Client: The target is a lysozyme from Alphaproteobacteria: MVSLACIELVKKFEGCRLESYRCPANVPTVGWGHTGREVHDGLEISQAQADAWLMEDLLEAEKDVRFLVGKHPVSENQMSALTSFQFNTGKLAGSTLLRKVCEGDFDGASNEFSRWVHASGKVLPGLVRRRAAEAELFESEDV

The starting binder is a nanobody: QVQLQESGGGLVQPGGSLRLSCAASGTTSSLKYMGWYRQAPGKERELVASIFGRDNINYAESVEGRFTISRDNVKNTLYLQMNSLKPEDTAMYYCRDWLTDSWGQGTQVTVSS

Here is the predicted structure of the unmutated complex.
Amino acid sequence: MVSLACIELVKKFEGCRLESYRCPANVPTVGWGHTGREVHDGLEISQAQADAWLMEDLLEAEKDVRFLVGKHPVSENQMSALTSFQFNTGKLAGSTLLRKVCEGDFDGASNEFSRWVHASGKVLPGLVRRRAAEAELFESEDV
Amino acid sequence: QVQLQESGGGLVQPGGSLRLSCAASGTTSSLKYMGWYRQAPGKERELVASIFGRDNINYAESVEGRFTISRDNVKNTLYLQMNSLKPEDTAMYYCRDWLTDSWGQGTQVTVSS
């Protein structure tokens, strides 16, 4: 089950649009960044549908993270931060971030988020803030 | 609300050195996601140096080896040590805090013979 912390973090950085639009890669998109064959130009959805698709998309990202981390122990907050990262980048596989997680180097892993701030060769302020929030969650203690 | 105040700019001969300071007050005590930008007349503002997280430091190619970014979390101050200054380093220099999306007012650096 995807944590509330992960959901809230992703909602903070994803805009929610209830009418479909085309992302910069010209892909029909709606809700909290949802794509897929069901998304076509002119689609309108409710807030409840947007939230349901976000949950489905985050569950899929979490499955990917659990597969990549395998047997290596991580906290709930670490899982949440990695799920948010995977949801946004799709690039956890093969990353130094993943390697450090699997080595148990959590301080080093936390610092690796700050490297993932570029698009088209430029540092994007939105990505900096997003990676900072993910690193903060990764570092935080479970209650 | 964070406030950023740059200082340390001035007129210097080629080959000289300056140290810029950026004092932060208000919001962020750790200075975790900070950088220096510069803007020469007629040009776009460009990122010169950044320090993200604990020790992820990056420099623009044009200043690498000559400039050093650092921070002092006790004084809540970001620094840019600029050595071997060249006329093309002439610009208004700004510090930036990415967490609050805040900018300072800038400090002028002029390198001329």

How does it sit?

Consultant: The structures and binding effects discussed here are all computed, and none is measured. Numbering is sequential along each chain, with no antibody scheme applied.

In the binder's CDR1 loop, K32 forms a salt bridge with target E139, and Y33 rests on target V128 and A132. In CDR2, F52 covers target V117, V123 and V128, while R54, D55 and N56 hydrogen-bond to target N111 or S114. In CDR3, W98 lies against target P125 and V128, and R96 sits near the similarly charged target R129.

Client: What happens with R to Y at position 54, D to Y at position 55 and N to S at position 56?

Consultant: Binder R54 and D55 hydrogen-bond to target N111, and N56 meets target S114 and R115. The variant ranks far lower than the starting design, which remains our reference, the best so far. No reliable pose emerges, perhaps because neighbouring polar contacts are disturbed together.

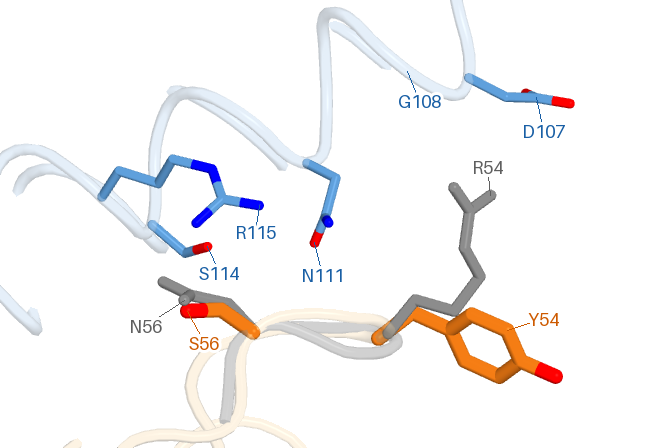
Binder swaps N to S at position 56 and R to Y at position 54 on the earlier pose, with old side chains gray, new ones orange, and target D107, G108, N111, S114 and R115 blue. Dashes in these pictures mark polar contacts in a single prediction; the text goes by what most predictions agree on, which may be fewer bonds.

Client: And Y to E at position 33 with F to L at position 52?

Consultant: Together these rings cover target V117, V123, V128 and A132. The predicted loss is large, and the placement uncertain. Burying glutamate's charge against a nonpolar surface is a plausible cost.

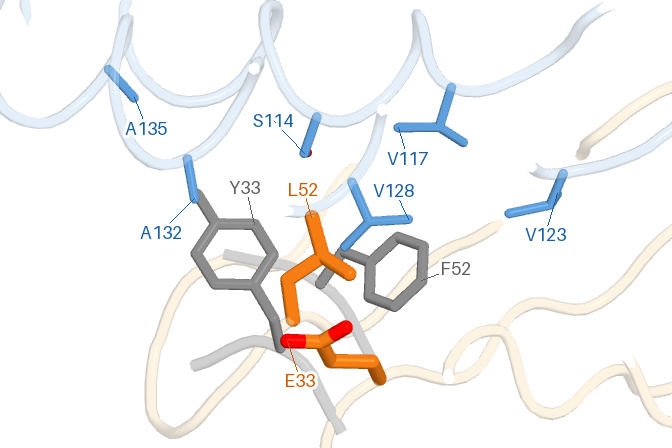
Binder F to L at position 52 and Y to E at position 33, near target V117, V123, V128 and A132.

Client: How about N to D at position 56, R to E at position 96 and W to D at position 98?

Consultant: Binder N56 bonds to target S114, R96 neighbours target R129, and W98 covers target P125 and V128. This is expected to be a much weaker binder, with no dependable pose. Losing the ring may outweigh any relief of charge repulsion.

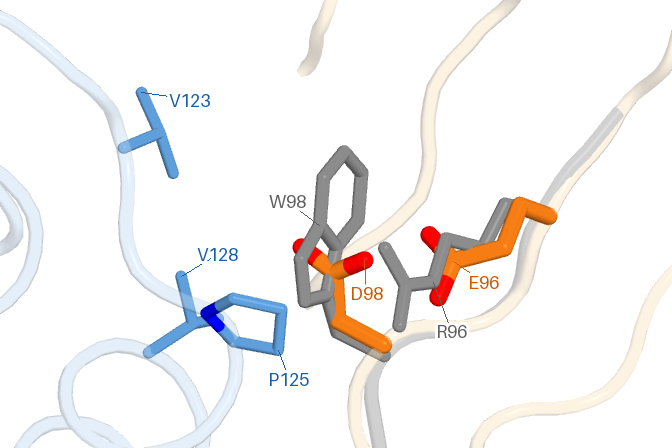
Binder W to D at position 98 and R to E at position 96, overlaid near target V123, P125 and V128.

Client: What of K to S at position 32, R to L at position 54 and L to I at position 99?

Consultant: Binder K32 pairs with target E139, R54 bonds to target N111, and L99 grazes target R129 and A132. The variant ranks far lower and cannot be placed reliably. Serine cannot keep the salt bridge, which may contribute.

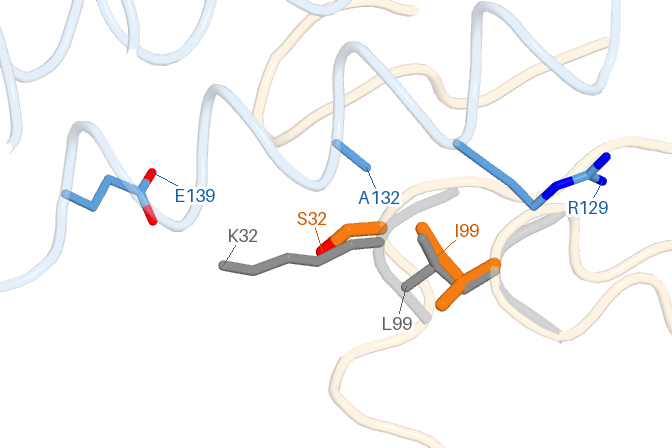
Binder L to I at position 99 and K to S at position 32, overlaid near target R129, A132 and E139.

Client: And K to R at position 32, F to L at position 52 and W to F at position 98?

Consultant: The old residues meet, respectively, target E139, the target's three valines, and target P125 and V128. This brings a large predicted gain and becomes the reference.

Binder R32 only brushes target E139, and L52 keeps target V117 and V128. Binder F98 retains the old packing and adds a backbone hydrogen bond to target R129. Elsewhere, binder L47 reaches target V123, and R54 settles against target N111. Smaller hydrophobic side chains may let the loops seat better, though no swap is isolated.

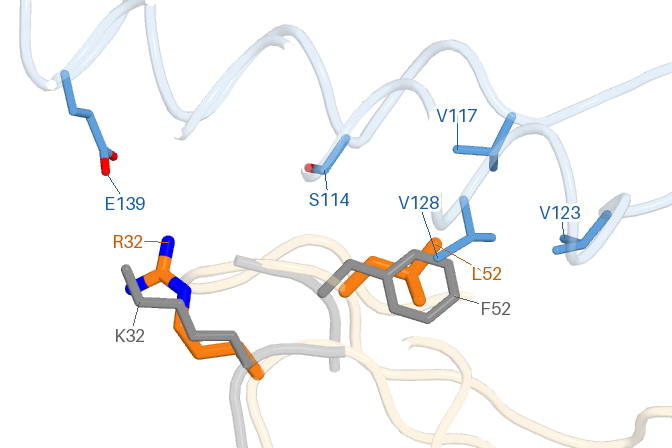
Binder F to L at position 52 and K to R at position 32, with target V117, V123, V128 and E139.

Client: What about L to N at position 52 with D to Q at position 101?

Consultant: Binder L52 rests on target V117 and V128, while D101 skims target R129. Against the new reference, this ranks far lower, without a clear pose. Asparagine is about leucine's size, but its polar amide probably suits the valines poorly.

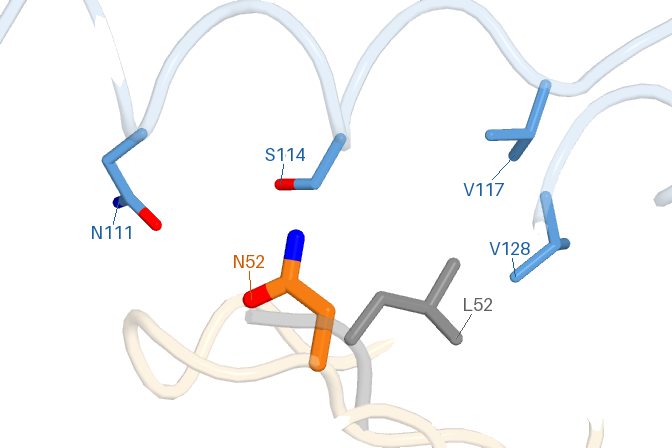
Binder L to N at position 52, overlaid near target V117 and V128.

Client: Take Y to L at position 33, R to K at position 54 and L to Y at position 99.

Consultant: Binder Y33 contacts target V128 and A132, R54 bonds to target D107 and N111, and L99 grazes target R129 and A132. A large predicted loss follows, with the pose unresolved. Leucine may not fill the ring's space, and lysine keeps arginine's charge without its hydrogen-bonding geometry.

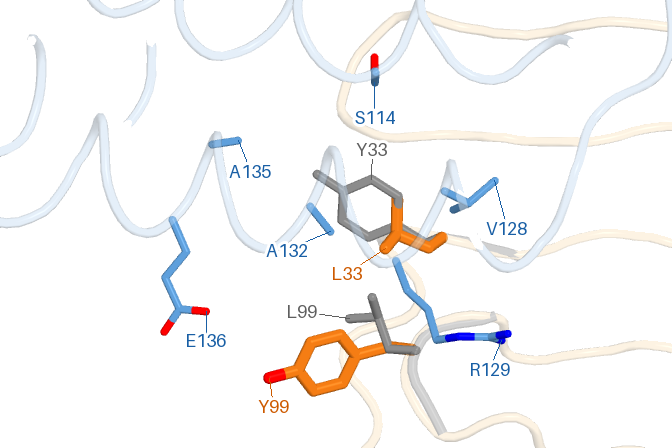
Binder Y to L at position 33 and L to Y at position 99, overlaid near target V128, R129 and A132.

Client: And G to A at position 53, D to Y at position 55 and L to F at position 99?

Consultant: Binder D55 bonds to target N111 and pairs with target R115, while G53 and L99 make only glancing contacts. The variant is expected to be a far weaker binder and has no trustworthy placement. Lost charge pairing or added bulk could be responsible.

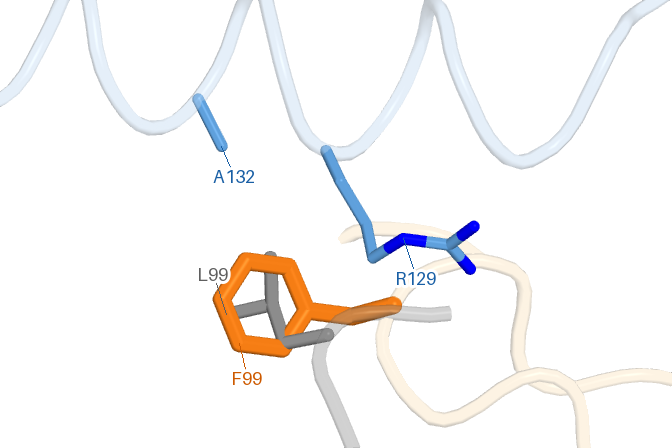
Binder L to F at position 99, beside target R129 and A132.

Client: How do G to Y at position 53, N to T at position 58 and F to Y at position 98 fare?

Consultant: Binder G53 brushes target N111 and S114, N58 skims target H118, and F98 meets target P125, V128 and R129. The combination ranks far lower, leaving its contacts uncertain. A ring in place of glycine may crowd the loop.

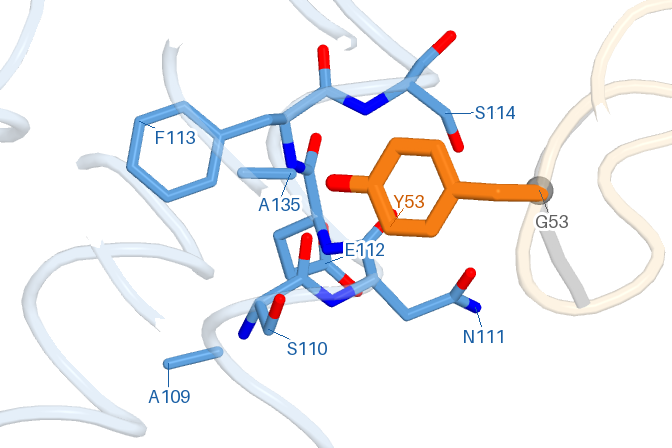
Binder G to Y at position 53, overlaid near target S110, N111 and S114.

Client: What about Y to I at position 33 with D to E at position 101?

Consultant: Binder Y33 lies on target V128 and A132, and D101 just reaches target R129. The predicted loss is large, with no settled pose. The acidic swap is conservative, so I suspect the missing ring, without proof.

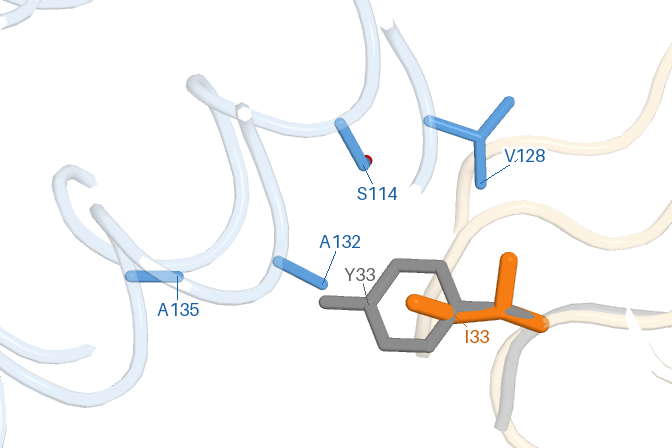
Binder Y to I at position 33, overlaid near target S114, V128, A132 and A135.

Client: Consider D to F at position 55, L to S at position 99 and D to E at position 101.

Consultant: Binder D55 engages target N111 and R115, and the other two lightly contact target R129. This ranks far lower and lacks a reliable pose. Phenylalanine can replace neither of aspartate's polar interactions, which may matter.

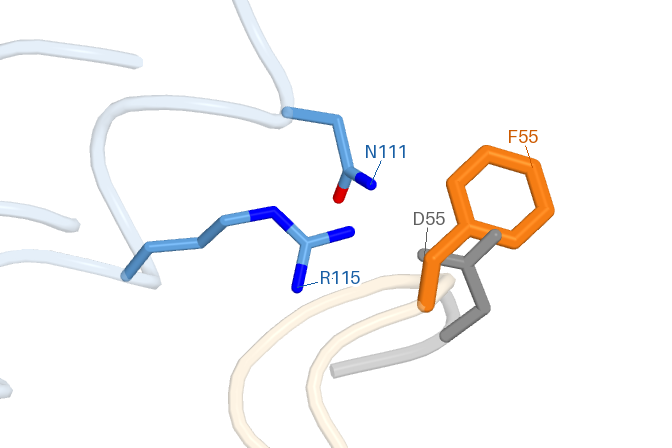
Binder D to F at position 55, overlaid near target N111 and R115.

Client: And G to N at position 53 with F to E at position 98?

Consultant: Binder G53 grazes target N111 and S114, and F98 covers target P125 and V128. The result is expected to be a much weaker binder, its position unclear. Charge on that nonpolar patch is probably costly, as losing glycine's flexibility may be.

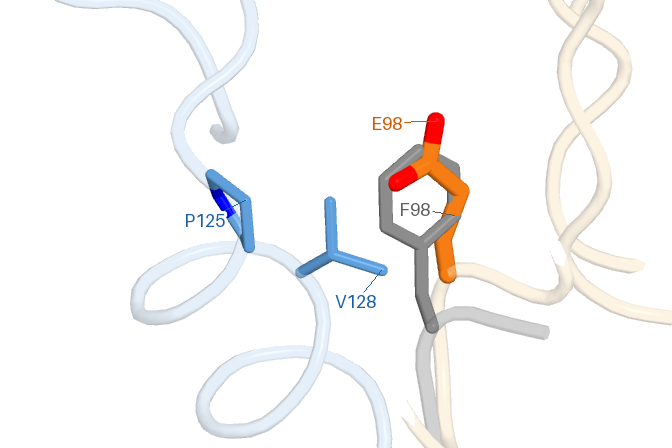
Binder F to E at position 98, beside target P125 and V128.

Client: What of S to Y at position 29 with S to R at position 30?

Consultant: Neither serine touches the target consistently. The variant ranks far higher and becomes the reference.

Binder R30 forms a salt bridge with target E139, while Y29 finds no lasting partner. Binder Y33 gains packing and a hydrogen bond to the backbone of target S114, and N58 reaches target V123. Binder D55 loses its bond to target N111, and N56 and R96 stop packing against target R115 and P125, respectively. The new charge pair is the likeliest explanation, although Y29 could help shape the loop.

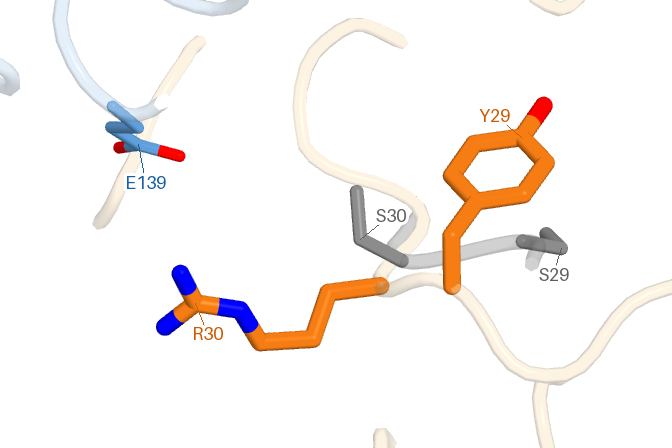
Binder S to R at position 30 and S to Y at position 29, with target E139 and the old binder laid onto the new pose.

Client: How about D to Q at position 55, R to Q at position 96 and F to Y at position 98?

Consultant: Binder D55 pairs with target R115, R96 sits near target R129, and F98 contacts target P125, V128 and R129. There is a large predicted loss and no dependable pose. Removing the salt bridge or burying a hydroxyl might explain it.

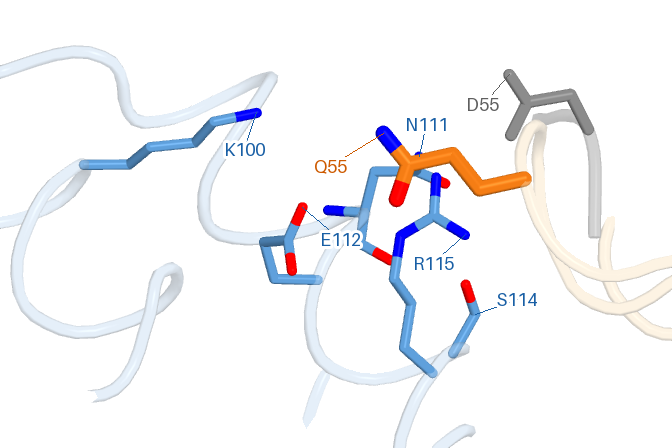
Binder D to Q at position 55, overlaid near target N111, E112 and R115.

Client: And L to F at position 52, N to V at position 58 and R to N at position 96?

Consultant: Binder L52 touches target V117 and V128, N58 touches target V123, and R96 neighbours target R129. This variant ranks far lower.

Binder F52 covers all three valines, but V58 and N96 make no lasting contact. Binder Y33 loses its bond to target S114, R54 its packing on target N111, and D55 its salt bridge with target R115. Meanwhile, binder D55 and N56 gain hydrogen bonds to target N111 and S114, respectively. The larger ring may shift the loops unfavorably, but these mixed changes do not settle the cause.

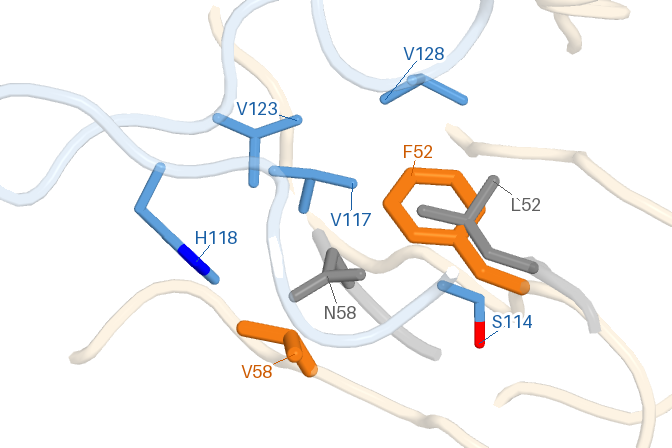
Binder L to F at position 52 and N to V at position 58, with target V117, H118, V123 and V128.

Client: Take Y to L at position 33 with G to N at position 53.

Consultant: Binder Y33 now contacts target S114, A132 and A135, while G53 skims target N111 and S114. The pair gives a large predicted loss and an uncertain placement. Leucine lacks tyrosine's hydrogen-bonding hydroxyl, one possible cause.

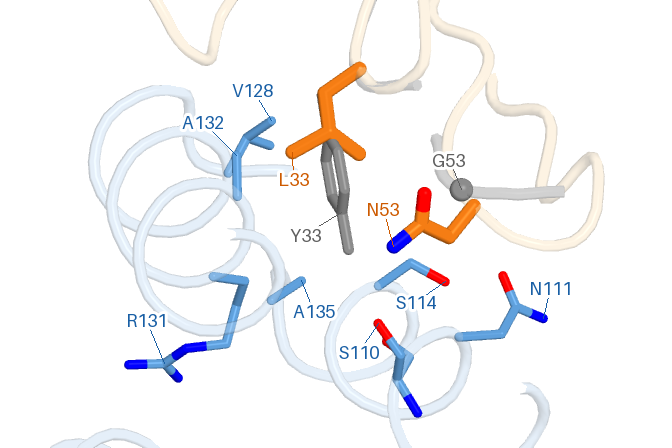
Binder Y to L at position 33 and G to N at position 53, overlaid near target N111, S114, A132 and A135.

Client: What about R to T at position 54 with F to K at position 98?

Consultant: Binder R54 lies against target N111, and F98 against target P125, V128 and R129. This is expected to be a far weaker binder, with no clear pose. Lysine probably sacrifices packing while bringing positive charge toward target R129.

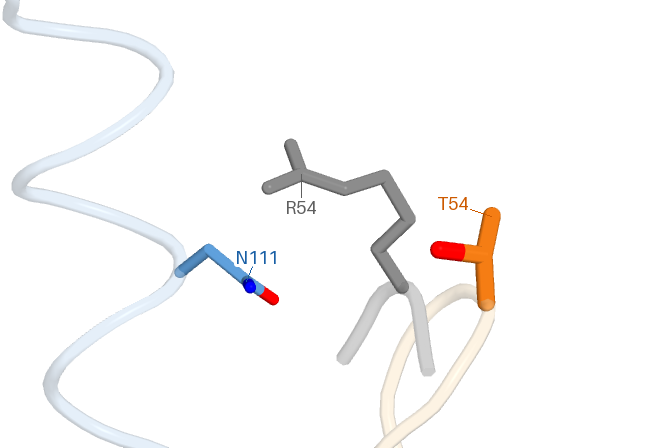
Binder R to T at position 54, overlaid near target N111.

Client: And R to D at position 54, N to Y at position 58 and F to W at position 98?

Consultant: The old residues meet, respectively, target N111, target V123 and the patch around target P125. The variant ranks far lower, and its contacts are unresolved. Charge reversal or crowding by two larger side chains could be at fault.

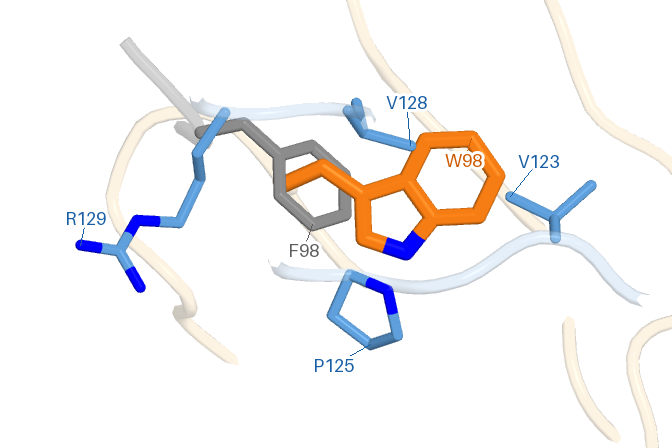
Binder F to W at position 98, with target V123, P125, V128 and R129.

Client: Which design is best overall?

Consultant: It is the current reference: QVQLQESGGGLVQPGGSLRLSCAASGTTYRLRYMGWYRQAPGKERELVASILGRDNINYAESVEGRFTISRDNVKNTLYLQMNSLKPEDTAMYYCRDFLTDSWGQGTQVTVSS

It carries S to Y at position 29, S to R at position 30, K to R at position 32, F to L at position 52 and W to F at position 98. The predicted gain over the start is large, and the interface is modelled with confidence.

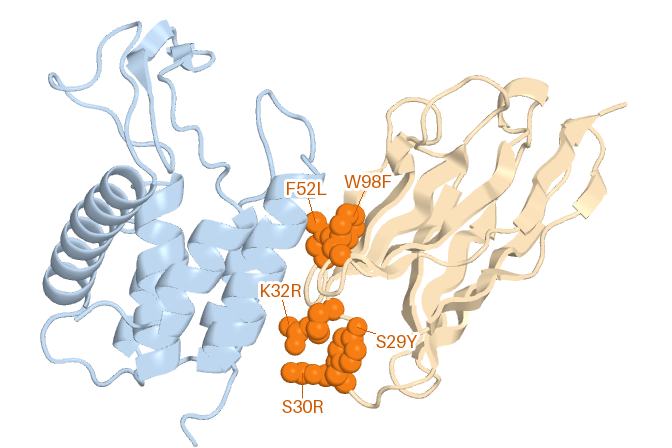
The final complex, with the target pale blue, the binder pale orange and side chains that differ from the start as orange spheres.

Client: So what does this target want from a binder?

Consultant: The predictions favor a hydrophobic centre of moderate bulk, with binder L52 on target V117 and V128, and F98 on target P125, V128 and R129. Binder Y33 adds a ring against target A132 and A135 and a hydrogen bond to target S114, while L99 rests on target A132 and E136.

Around that centre, they favor complementary charges: binder R30 and R32 with target E139, D55 with target R115, and D101 with target R129. In CDR2, they favor keeping G53 small, R54 and N56 bonded to target N111 and S114, and N58 against target V123.

They weigh against charged or strongly polar side chains at binder positions 52 and 98, losing the ring at 33, and removing the acid at 55. No variant replacing binder R96 ranks higher, despite its like-charged neighbour. Because the swaps always come in groups, each single-position preference remains an inference.